The target is a glucose/sorbosone dehydrogenase domain-containing protein from Peptostreptococcaceae, and the sequence shown may be only one domain of it. The family is named for enzymes that oxidize sugars. Nothing here has been tested at the bench: the structures and the effects on binding are all model predictions.

Target sequence: MIHSGEDTWAPSGIAFANQGPWQDKLLVATLRGQQLLIFSLNEDGTIVENIESLFENEYGRLRDVIQGKDGSIYIATSNRDGQGDPDITDDKIIRLIEK

The site is mostly a greasy patch on strands, including Ile14, Phe16, Leu26, Val28, Phe39, Leu41 and Ile51. Loops beside it supply Thr8, Trp9, Pro11 and Thr46, and acidic residues, Asp44 and Asp64 among them, add negative charge.

The binder is a nanobody, numbered sequentially along the chain shown rather than by an antibody scheme.

Starting nanobody: QVQLVESGGGLVQAGGSLRLSCAASGRTEDILLIGWFRQAPGKEREFVAAIIWSKGSTYYADSVKGRFTISRDNAKNTVYLQMNSLKPEDTAVYYCAALSADNLGRNIRKLFGYWGQGTQVTVSS

Backbone model:
Amino acid sequence: MIHSGEDTWAPSGIAFANQGPWQDKLLVATLRGQQLLIFSLNEDGTIVENIESLFENEYGRLRDVIQGKDGSIYIATSNRDGQGDPDITDDKIIRLIEK
Amino acid sequence: QVQLVESGGGLVQAGGSLRLSCAASGRTEDILLIGWFRQAPGKEREFVAAIIWSKGSTYYADSVKGRFTISRDNAKNTVYLQMNSLKPEDTAVYYCAALSADNLGRNIRKLFGYWGQGTQVTVSS
């Protein structure tokens, strides 16, 4: 799932997670890429050492991501932004909870 | 294309304060995050602080928490690092760097695609 420059994910929102199971990860919401990227960084935060992805094409375009005070990750869609393919239940806030 | 210029460095006594500025120009609409880094002679570069461009969320290295504050002037494309209670170990060249949308998709190994030339901060004991 690594994307290396030729096709842009159109990253839109980012957050640095500072608690919980994603602690010290950079979270990247993507519009065209339609997925949440989770970056593992080196010690000074300048090099990406690993990329994981979630929700690939599952919820459409993702505009923003935050970590709330409760430690949960919240993701906002943007399927009604003129570039998306919305359905009747769009747009959404997705809460990512560790079981 | 983003250009970053740091200013505000200088010589200050321990316990003093300085405010650094990072002025951004060019395609600043592509900026997602501005970070401050520092490098002392003979040491590895280290993260200091970062601010999310659109949201204003801030992040700090443990070594500077409670002493440094990063902020953004919404009317100017400028990020500030207010450095209080300075210690001799804060002596370094300070760099600002931009994480931008255009660079993130092209070179996924390097998170920050644009760097300033640095400004020297010297804290005397």
């Amino acid at each position: 799932m690594i994307h290396s420059g030729e096709d842009t994910w159109a990253p839109s929102g980012i957050a640095f997670a500072n608690q919980g199971p994603w602690q010290d990860k950079l979270l990247v919401a993507t519009l065209r890429g339609q997925q949440l990227l989770i970056f593992s960084l080196n010690e000074d935060g300048t090099i990406v050492e690993n990329i994981e992805s979630l929700f690939e094409n599952e919820y459409g375009r993702l505009r923003d991501v935050i970590q709330g005070k409760d430690g949960s990750i919240y993701i906002a869609t943007s399927n009604r932004d003129g570039q998306g393919d919305p359905d009747i239940t769009d747009d959404k806030i997705i809460r990512l909870i560790e079981k | 294309q983003v250009q970053l210029v740091e200013s505000g460095g200088g010589l200050v006594q321990a316990g003093g304060s300085l405010r650094l500025s990072c002025a951004a120009s060019g395609r600043t609409e592509d900026i997602l995050l501005i970070g401050w880094f520092r490098q002392a002679p003979g040491k590895e570069r280290e993260f200091v602080a970062a601010i999310i461009w659109s949201k204003g969320s801030t992040y700090y290295a443990d070594s500077v928490k409670g002493r440094f504050t990063i902020s953004r002037d919404n009317a100017k494309n400028t990020v500030y690092l207010q450095m209080n209670s300075l210690k001799p170990e804060d002596t370094a060249v300070y760099y600002c760097a931009a994480l931008s949308a255009d660079n993130l998709g092209r070179n996924i190994r390097k998170l920050f695609g644009y760097w300033g030339q640095g400004t020297q901060v010297t804290v005397s004991s």

In the starting model, binder residues Leu32 and Leu33 (CDR1) and Ile52 (CDR2) contact target Ile14. Lys55 and Tyr59, also in CDR2, reach Asp64 and Phe16. In CDR3, Leu104 and Leu111 cover much of the greasy patch, while framework Arg45 forms a salt bridge with Asp44. Each mutant below is compared with the parent, meaning the best design so far.

The first mutant carries two CDR3 mutations, arginine 106 to tyrosine and leucine 111 to histidine. It ranks far worse, and the parent stays. Arg106 only grazes the target, but Leu111 touches Leu26, Phe39, Leu41, Thr46 and Val48, and its backbone pairs with that of Thr46. The likely problem is a more polar histidine in a greasy pocket, though the mutant's pose is too uncertain to show it.

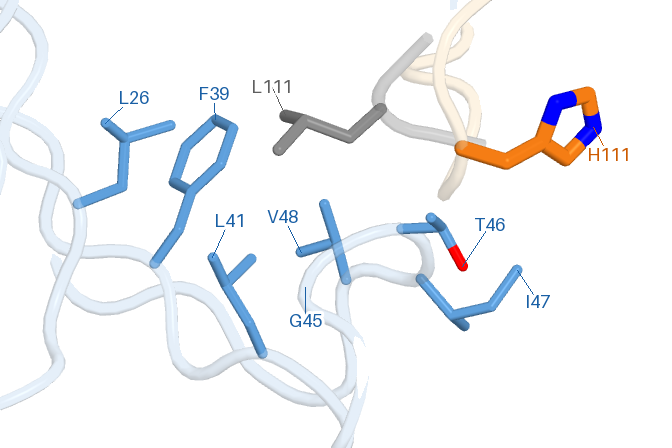
Leucine 111 to histidine, laid onto the earlier design's pose: old side chain gray, new one orange, and target residues Leu26, Phe39, Leu41, Thr46 and Val48 among those in blue. These views use one predicted model apiece and draw its polar contacts as dashes; the description keeps to bonds found in a majority of the models.

Next come leucine 32 to glycine in CDR1 and tyrosine 59 to isoleucine in CDR2. The pair is predicted to be very harmful, and the parent stays. Leu32 contacts Ile14; Tyr59 lies against Phe16 and hydrogen-bonds to its backbone. Glycine has no side chain to offer, and isoleucine can't make that hydrogen bond, which may explain the drop. The model gives no dependable pose to check.

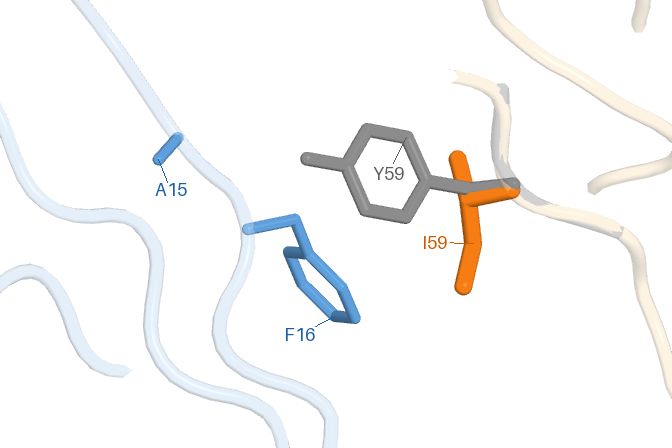
Tyrosine 59 to isoleucine, laid onto the earlier design's pose, with target residues Ala15 and Phe16.

Another mutant combines lysine 55 to arginine in CDR2 with isoleucine 108 to proline and lysine 110 to asparagine in CDR3. It ranks better, so all three mutations carry forward. Arg55 keeps the salt bridge with Asp64 and the hydrogen bonds to the backbone of Ile14 and Val65, and adds contact with Ile66. Pro108 still meets His3, Trp9 and Ile51 and gains Phe39, while residue 110 stays marginal. The wider contacts plausibly help, but the three can't be separated.

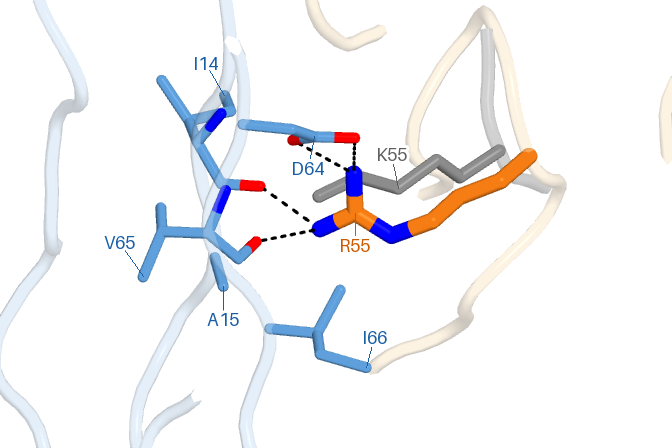
Lysine 55 to arginine, with target residues Ile14, Asp64, Val65 and Ile66.

Two CDR3 mutations follow: leucine 99 to isoleucine and phenylalanine 112 to tyrosine. This mutant is superior by the score, and both mutations are kept. Yet the listed contacts are unchanged: residue 99 still touches Ile14, and residue 112 still touches Thr46. Tyrosine keeps the aromatic ring and adds a hydroxyl, which may suit polar Thr46, but the contacts don't explain the gain.

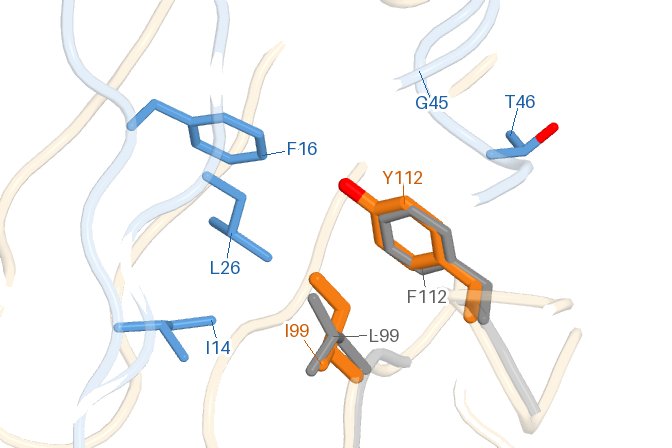
Phenylalanine 112 to tyrosine and leucine 99 to isoleucine, with target residues Ile14, Leu26 and Thr46.

Now arginine 55 becomes leucine, leucine 104 isoleucine and arginine 106 threonine. The result is a large predicted loss, and the parent stays. Leu55 loses the salt bridge with Asp64 and the hydrogen bonds to the backbone of Ile14 and Val65; an uncharged side chain can't replace them, a likely part of the cost. Ile104 keeps its contacts with Pro11, Val28 and Phe39, and Thr106 matters little by contact. Leu111 also loses its touch on Thr46.

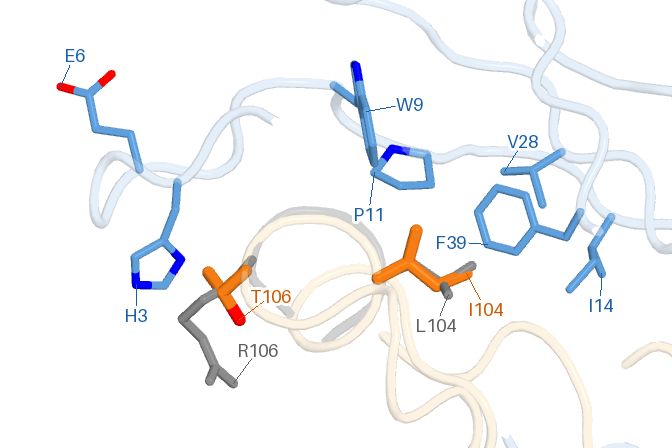
Leucine 104 to isoleucine and arginine 106 to threonine, with target residues His3, Pro11, Val28 and Phe39.

The next mutant pairs isoleucine 52 to alanine in CDR2 with tyrosine 112 to lysine in CDR3. It ranks far lower, and the parent stays. Ile52 contacts Ile14, and Tyr112 contacts Thr46. Alanine offers less greasy surface and lysine has no aromatic ring, so both contacts probably weaken. Without a trustworthy pose, the blame can't be divided.

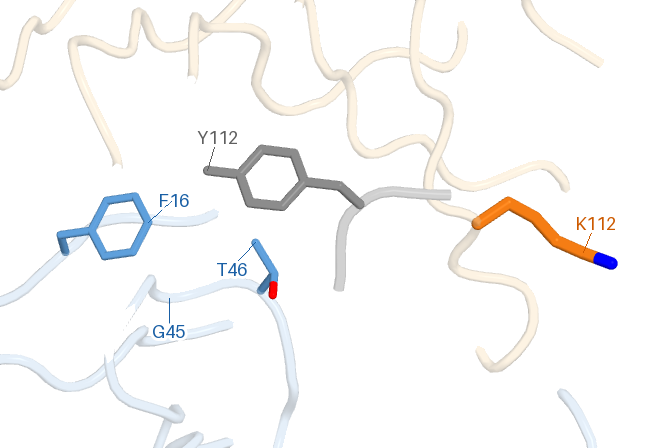
Tyrosine 112 to lysine, laid onto the earlier design's pose, with target residues Phe16, Gly45 and Thr46.

Here isoleucine 99 changes to phenylalanine and tyrosine 112 to phenylalanine. The mutant ranks worse, and the parent stays. Phe99 still meets Ile14 and Phe112 still meets Thr46. Elsewhere Leu32 gains Pro11 and framework Phe47 gains Asp44, but Tyr59 loses its hydrogen bond to the backbone of Phe16 and Leu111 loses Thr46. A bulkier side chain at 99 may disturb its surroundings, though the removed hydroxyl at 112 could equally matter.

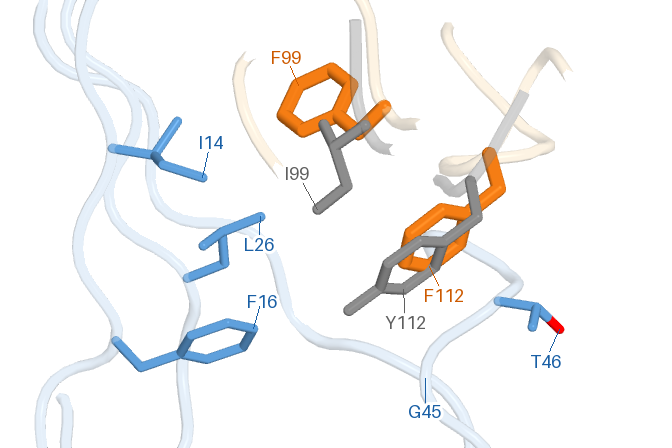
Tyrosine 112 to phenylalanine and isoleucine 99 to phenylalanine, with target residues Ile14, Leu26 and Thr46.

Two further CDR3 positions change together: alanine 101 to tryptophan and glycine 105 to isoleucine. The pair is inferior by the score, and the parent stays. Both new side chains reach Pro11, which Ala101 only brushes. In exchange, the hydrogen bond from the backbone of residue 105 to Ser4 disappears, as do Leu32's contact with Ser12 and Pro108's with Phe39. Added greasy bulk apparently doesn't repay those losses.

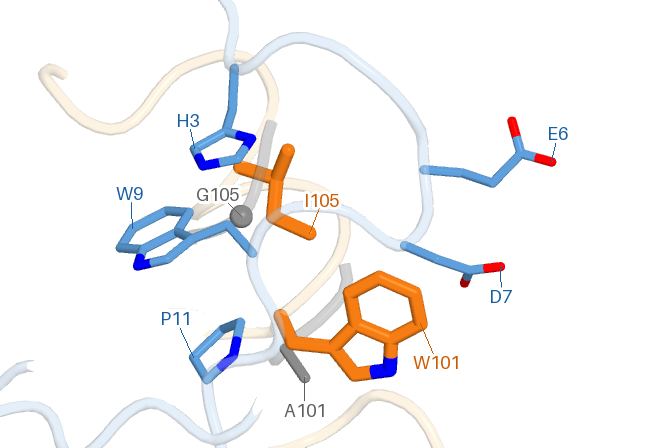
Glycine 105 to isoleucine and alanine 101 to tryptophan, with target residues His3, Trp9 and Pro11.

In the following mutant, arginine 109 becomes phenylalanine and tyrosine 112 becomes threonine. It ranks far worse, and the parent stays. Arg109 is held through its backbone, paired with that of Val48, while Tyr112 rests against Thr46. Threonine is small and lacks a ring, so it probably covers Thr46 poorly. The effect of Phe109 is unclear, since the pose is unreliable.

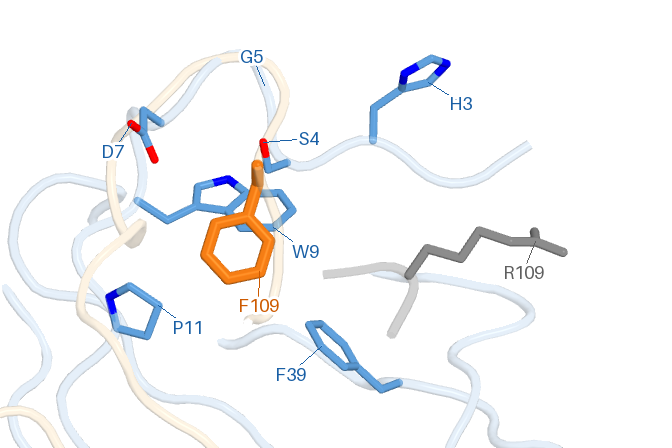
Arginine 109 to phenylalanine, laid onto the earlier design's pose, with target residues Asp7, Trp9, Pro11 and Phe39.

Next, leucine 33 changes to valine, tyrosine 59 to tryptophan and arginine 109 to glutamate. A large predicted loss follows, and the parent stays. Val33 keeps Ile14 and Phe16, Trp59 keeps its contact and hydrogen bond at Phe16, and residue 109 keeps its backbone pairing with Val48. Glu109 even gains Met1. Elsewhere, contacts from Leu32 to Ser12, Arg55 to Ile66 and Leu111 to Thr46 vanish. Swapping positive for negative charge on an acidic target may hurt, but the listed contacts don't account for so large a fall.

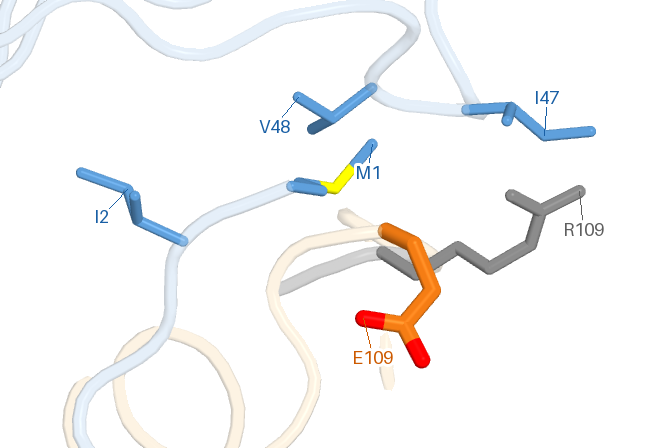
Arginine 109 to glutamate, with target residues Met1, Ile47 and Val48.

The next pair is leucine 104 to methionine and leucine 111 to arginine. It is predicted to be very harmful, and the parent stays. Leu104 covers Pro11, Val28 and Phe39; Leu111 fills the pocket around Leu26, Phe39 and Leu41. A charged arginine in that greasy pocket is the likelier fault, but no firm pose confirms it.

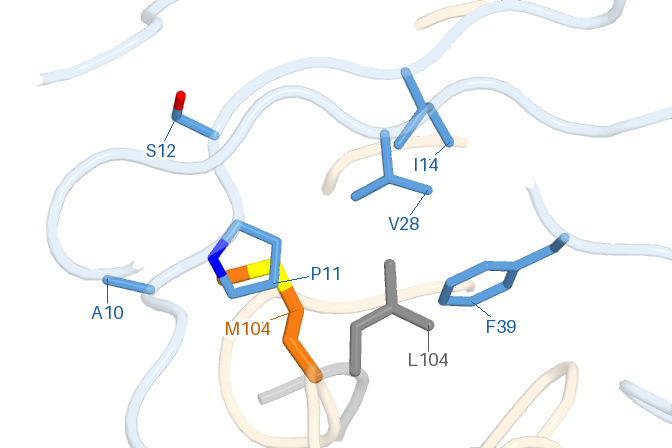
Leucine 104 to methionine, laid onto the earlier design's pose, with target residues Pro11, Val28 and Phe39.

Alanine 101 now becomes arginine while proline 108 becomes leucine. The mutant ranks level with the parent, which stays. Arg101 gains a hydrogen bond to the backbone of Pro11, and Arg106 gains Thr8. Leu108 keeps Trp9 and Ile51 but gives up Ser4 and Phe39, and Leu32 loses Ser12. Gains and losses may simply offset each other.

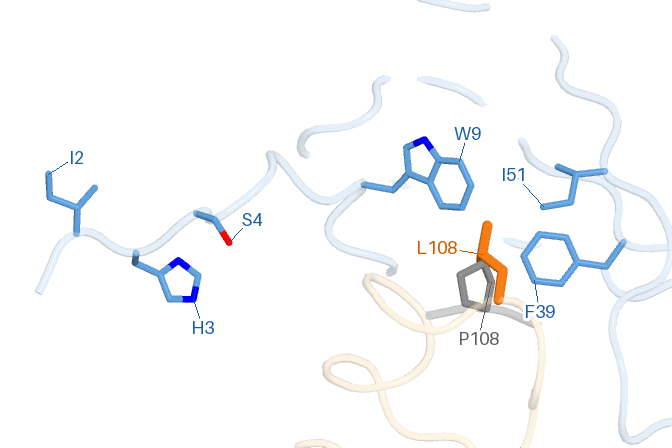
Proline 108 to leucine, with target residues Ser4, Trp9, Phe39 and Ile51.

Arginine appears at position 101 again, this time beside glycine 105 to aspartate. This mutant ranks better, and both mutations carry forward. Arg101 contacts Pro11 and hydrogen-bonds to its backbone. Asp105 gives up the backbone hydrogen bond to Ser4, but touches Thr8 and Pro11 and hydrogen-bonds to the backbone of Trp9 and Ala10. These polar contacts on the loop are the probable source of the gain, shared between the two.

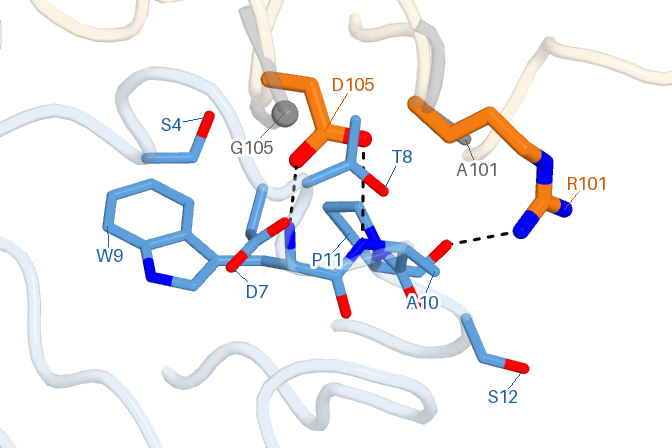
Glycine 105 to aspartate and alanine 101 to arginine, with target residues Thr8, Trp9, Ala10 and Pro11.

The next mutant has tyrosine 59 to tryptophan, arginine 101 to aspartate and leucine 111 to glutamine. It ranks far lower, and the parent stays. Tyr59 serves Phe16, Arg101 serves Pro11, and Leu111 sits in the greasy pocket. Polar glutamine there is a likely handicap. The pose isn't dependable, so the other two mutations remain unjudged.

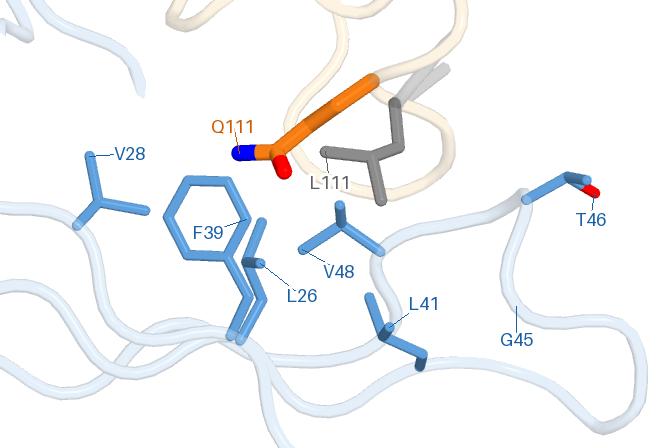
Leucine 111 to glutamine, laid onto the earlier design's pose, with target residues Leu26, Phe39, Leu41 and Thr46.

Three CDR3 mutations come together here: isoleucine 99 to phenylalanine, aspartate 105 to glycine and proline 108 to leucine. The mutant is far inferior by the score, and the parent stays. Phe99 adds Leu26 to its contact with Ile14, and Leu32 gains Pro11. However, Gly105 drops the hydrogen bonds to the backbone of Trp9 and Ala10, Leu108 keeps only Trp9, and Leu111 loses Thr46. Losing the aspartate's polar side chain probably contributes.

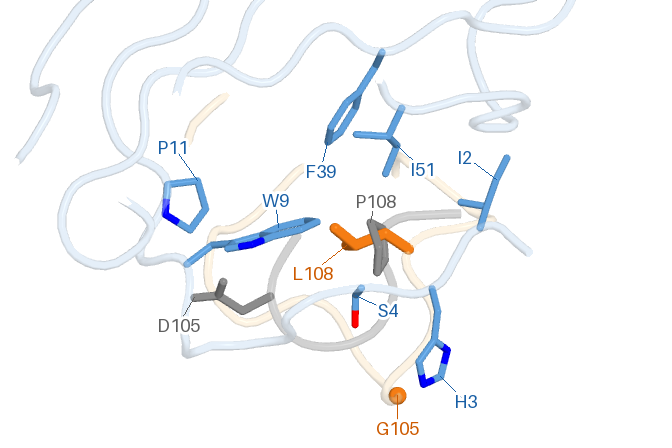
Proline 108 to leucine and aspartate 105 to glycine, with target residues Trp9, Pro11, Phe39 and Ile51.

Leucine 32 to alanine, leucine 33 to methionine and arginine 109 to lysine make up the next mutant. It shows a predicted loss, and the parent stays. Ala32 and Met33 keep the listed contacts, and Lys109 adds Ile47 while holding its backbone pairing with Val48. Arg101, though, gains Ser12 and loses its hydrogen bond to the backbone of Pro11. Alanine's smaller greasy surface may also cost something.

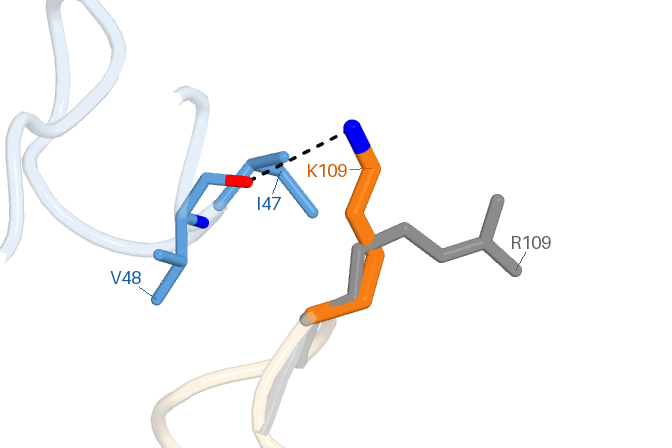
Arginine 109 to lysine, with target residues Ile47 and Val48.

Next are aspartate 105 to proline, proline 108 to leucine and tyrosine 112 to phenylalanine. Together they rank far worse, and the parent stays. Pro105 touches Phe39 but loses Thr8, Pro11 and the hydrogen bonds to the backbone of Trp9 and Ala10, which its side chain can't make. Leu108 merely skims Val48 and Ile51, Phe112 keeps Thr46, and Leu33 loses Ile14.

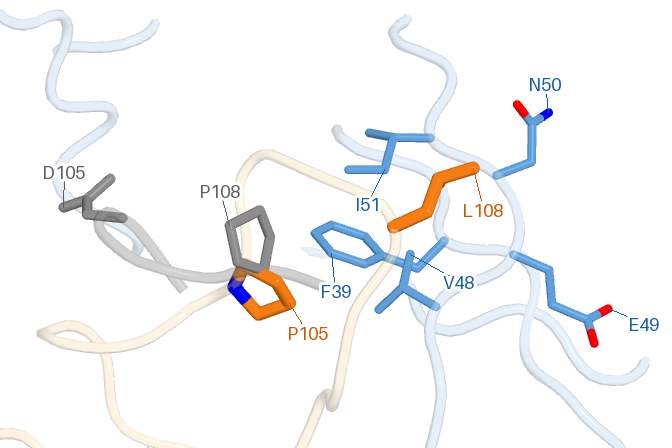
Aspartate 105 to proline and proline 108 to leucine, with the old binder laid onto the new pose and target residues Phe39, Val48 and Ile51.

Last, leucine 32 changes to phenylalanine and aspartate 105 to asparagine. The pair is predicted to be harmful, and the parent stays. Phe32 extends its contacts to Pro11 and Ser12. Asn105 keeps a hydrogen bond to the backbone of Ala10 and gains Asp7 and a backbone hydrogen bond to Ser4, but loses Trp9's backbone and Thr8. Asparagine lacks aspartate's charge, which may matter; Pro108 also loses Ile51.

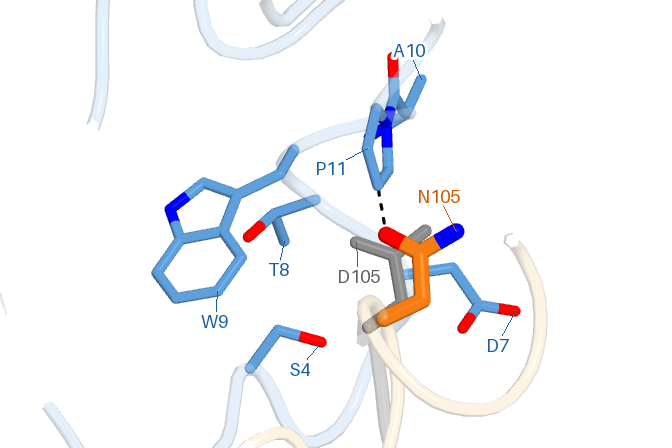
Aspartate 105 to asparagine, with target residues Ser4, Thr8, Trp9, Ala10 and Pro11.

The best design is therefore the parent that entered this last comparison, with Arg55, Ile99, Arg101, Asp105, Pro108, Asn110 and Tyr112. It ranks far better than the starting nanobody, and its modelled interface is confident.

Final nanobody: QVQLVESGGGLVQAGGSLRLSCAASGRTEDILLIGWFRQAPGKEREFVAAIIWSRGSTYYADSVKGRFTISRDNAKNTVYLQMNSLKPEDTAVYYCAAISRDNLDRNPRNLYGYWGQGTQVTVSS

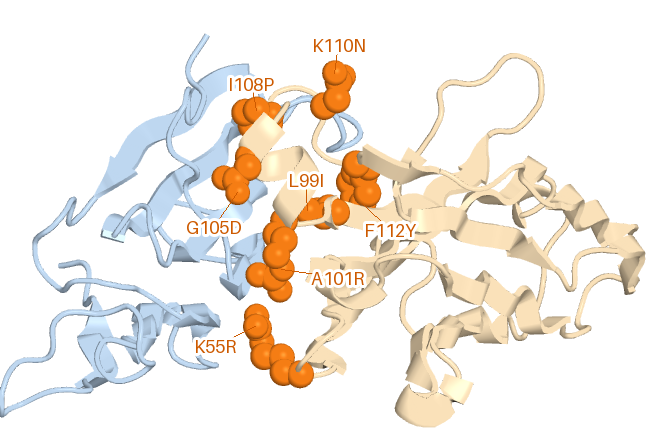
The whole final complex, target pale blue and binder pale orange, with side chains that differ from the start as orange spheres.

What does this target want from a binder? The predictions favor a greasy core with polar contacts around it. At 111, leucine fits the pocket of Leu26, Phe39 and Leu41; histidine, arginine and glutamine all appear in mutants that fall far. Leucine at 104 is also favored, though its alternatives were never tried alone. Around Ile14, the best design uses leucine at 32 and 33 and isoleucine at 52 and 99, and no substitute tried from that point improves the ranking.

At 55, a long, positively charged side chain suits Asp64, with arginine in the best design. At 59, tyrosine offers both a ring and a hydrogen bond to the backbone of Phe16. At 112, an aromatic residue suits Thr46; tyrosine is in the best design, while lysine and threonine accompany large losses. On the loop from Thr8 to Pro11, arginine at 101 and aspartate at 105 are favored as a pair, and proline at 108 sits well beside Trp9. At 109, the constant contact is through the backbone, and no replacement for arginine has helped.

The predictions advise against polar or charged side chains at 111, loss of positive charge at 55, and trading Asp105 for glycine, proline or asparagine. Most mutations came in groups, so these are leanings to test one at a time, not settled rules.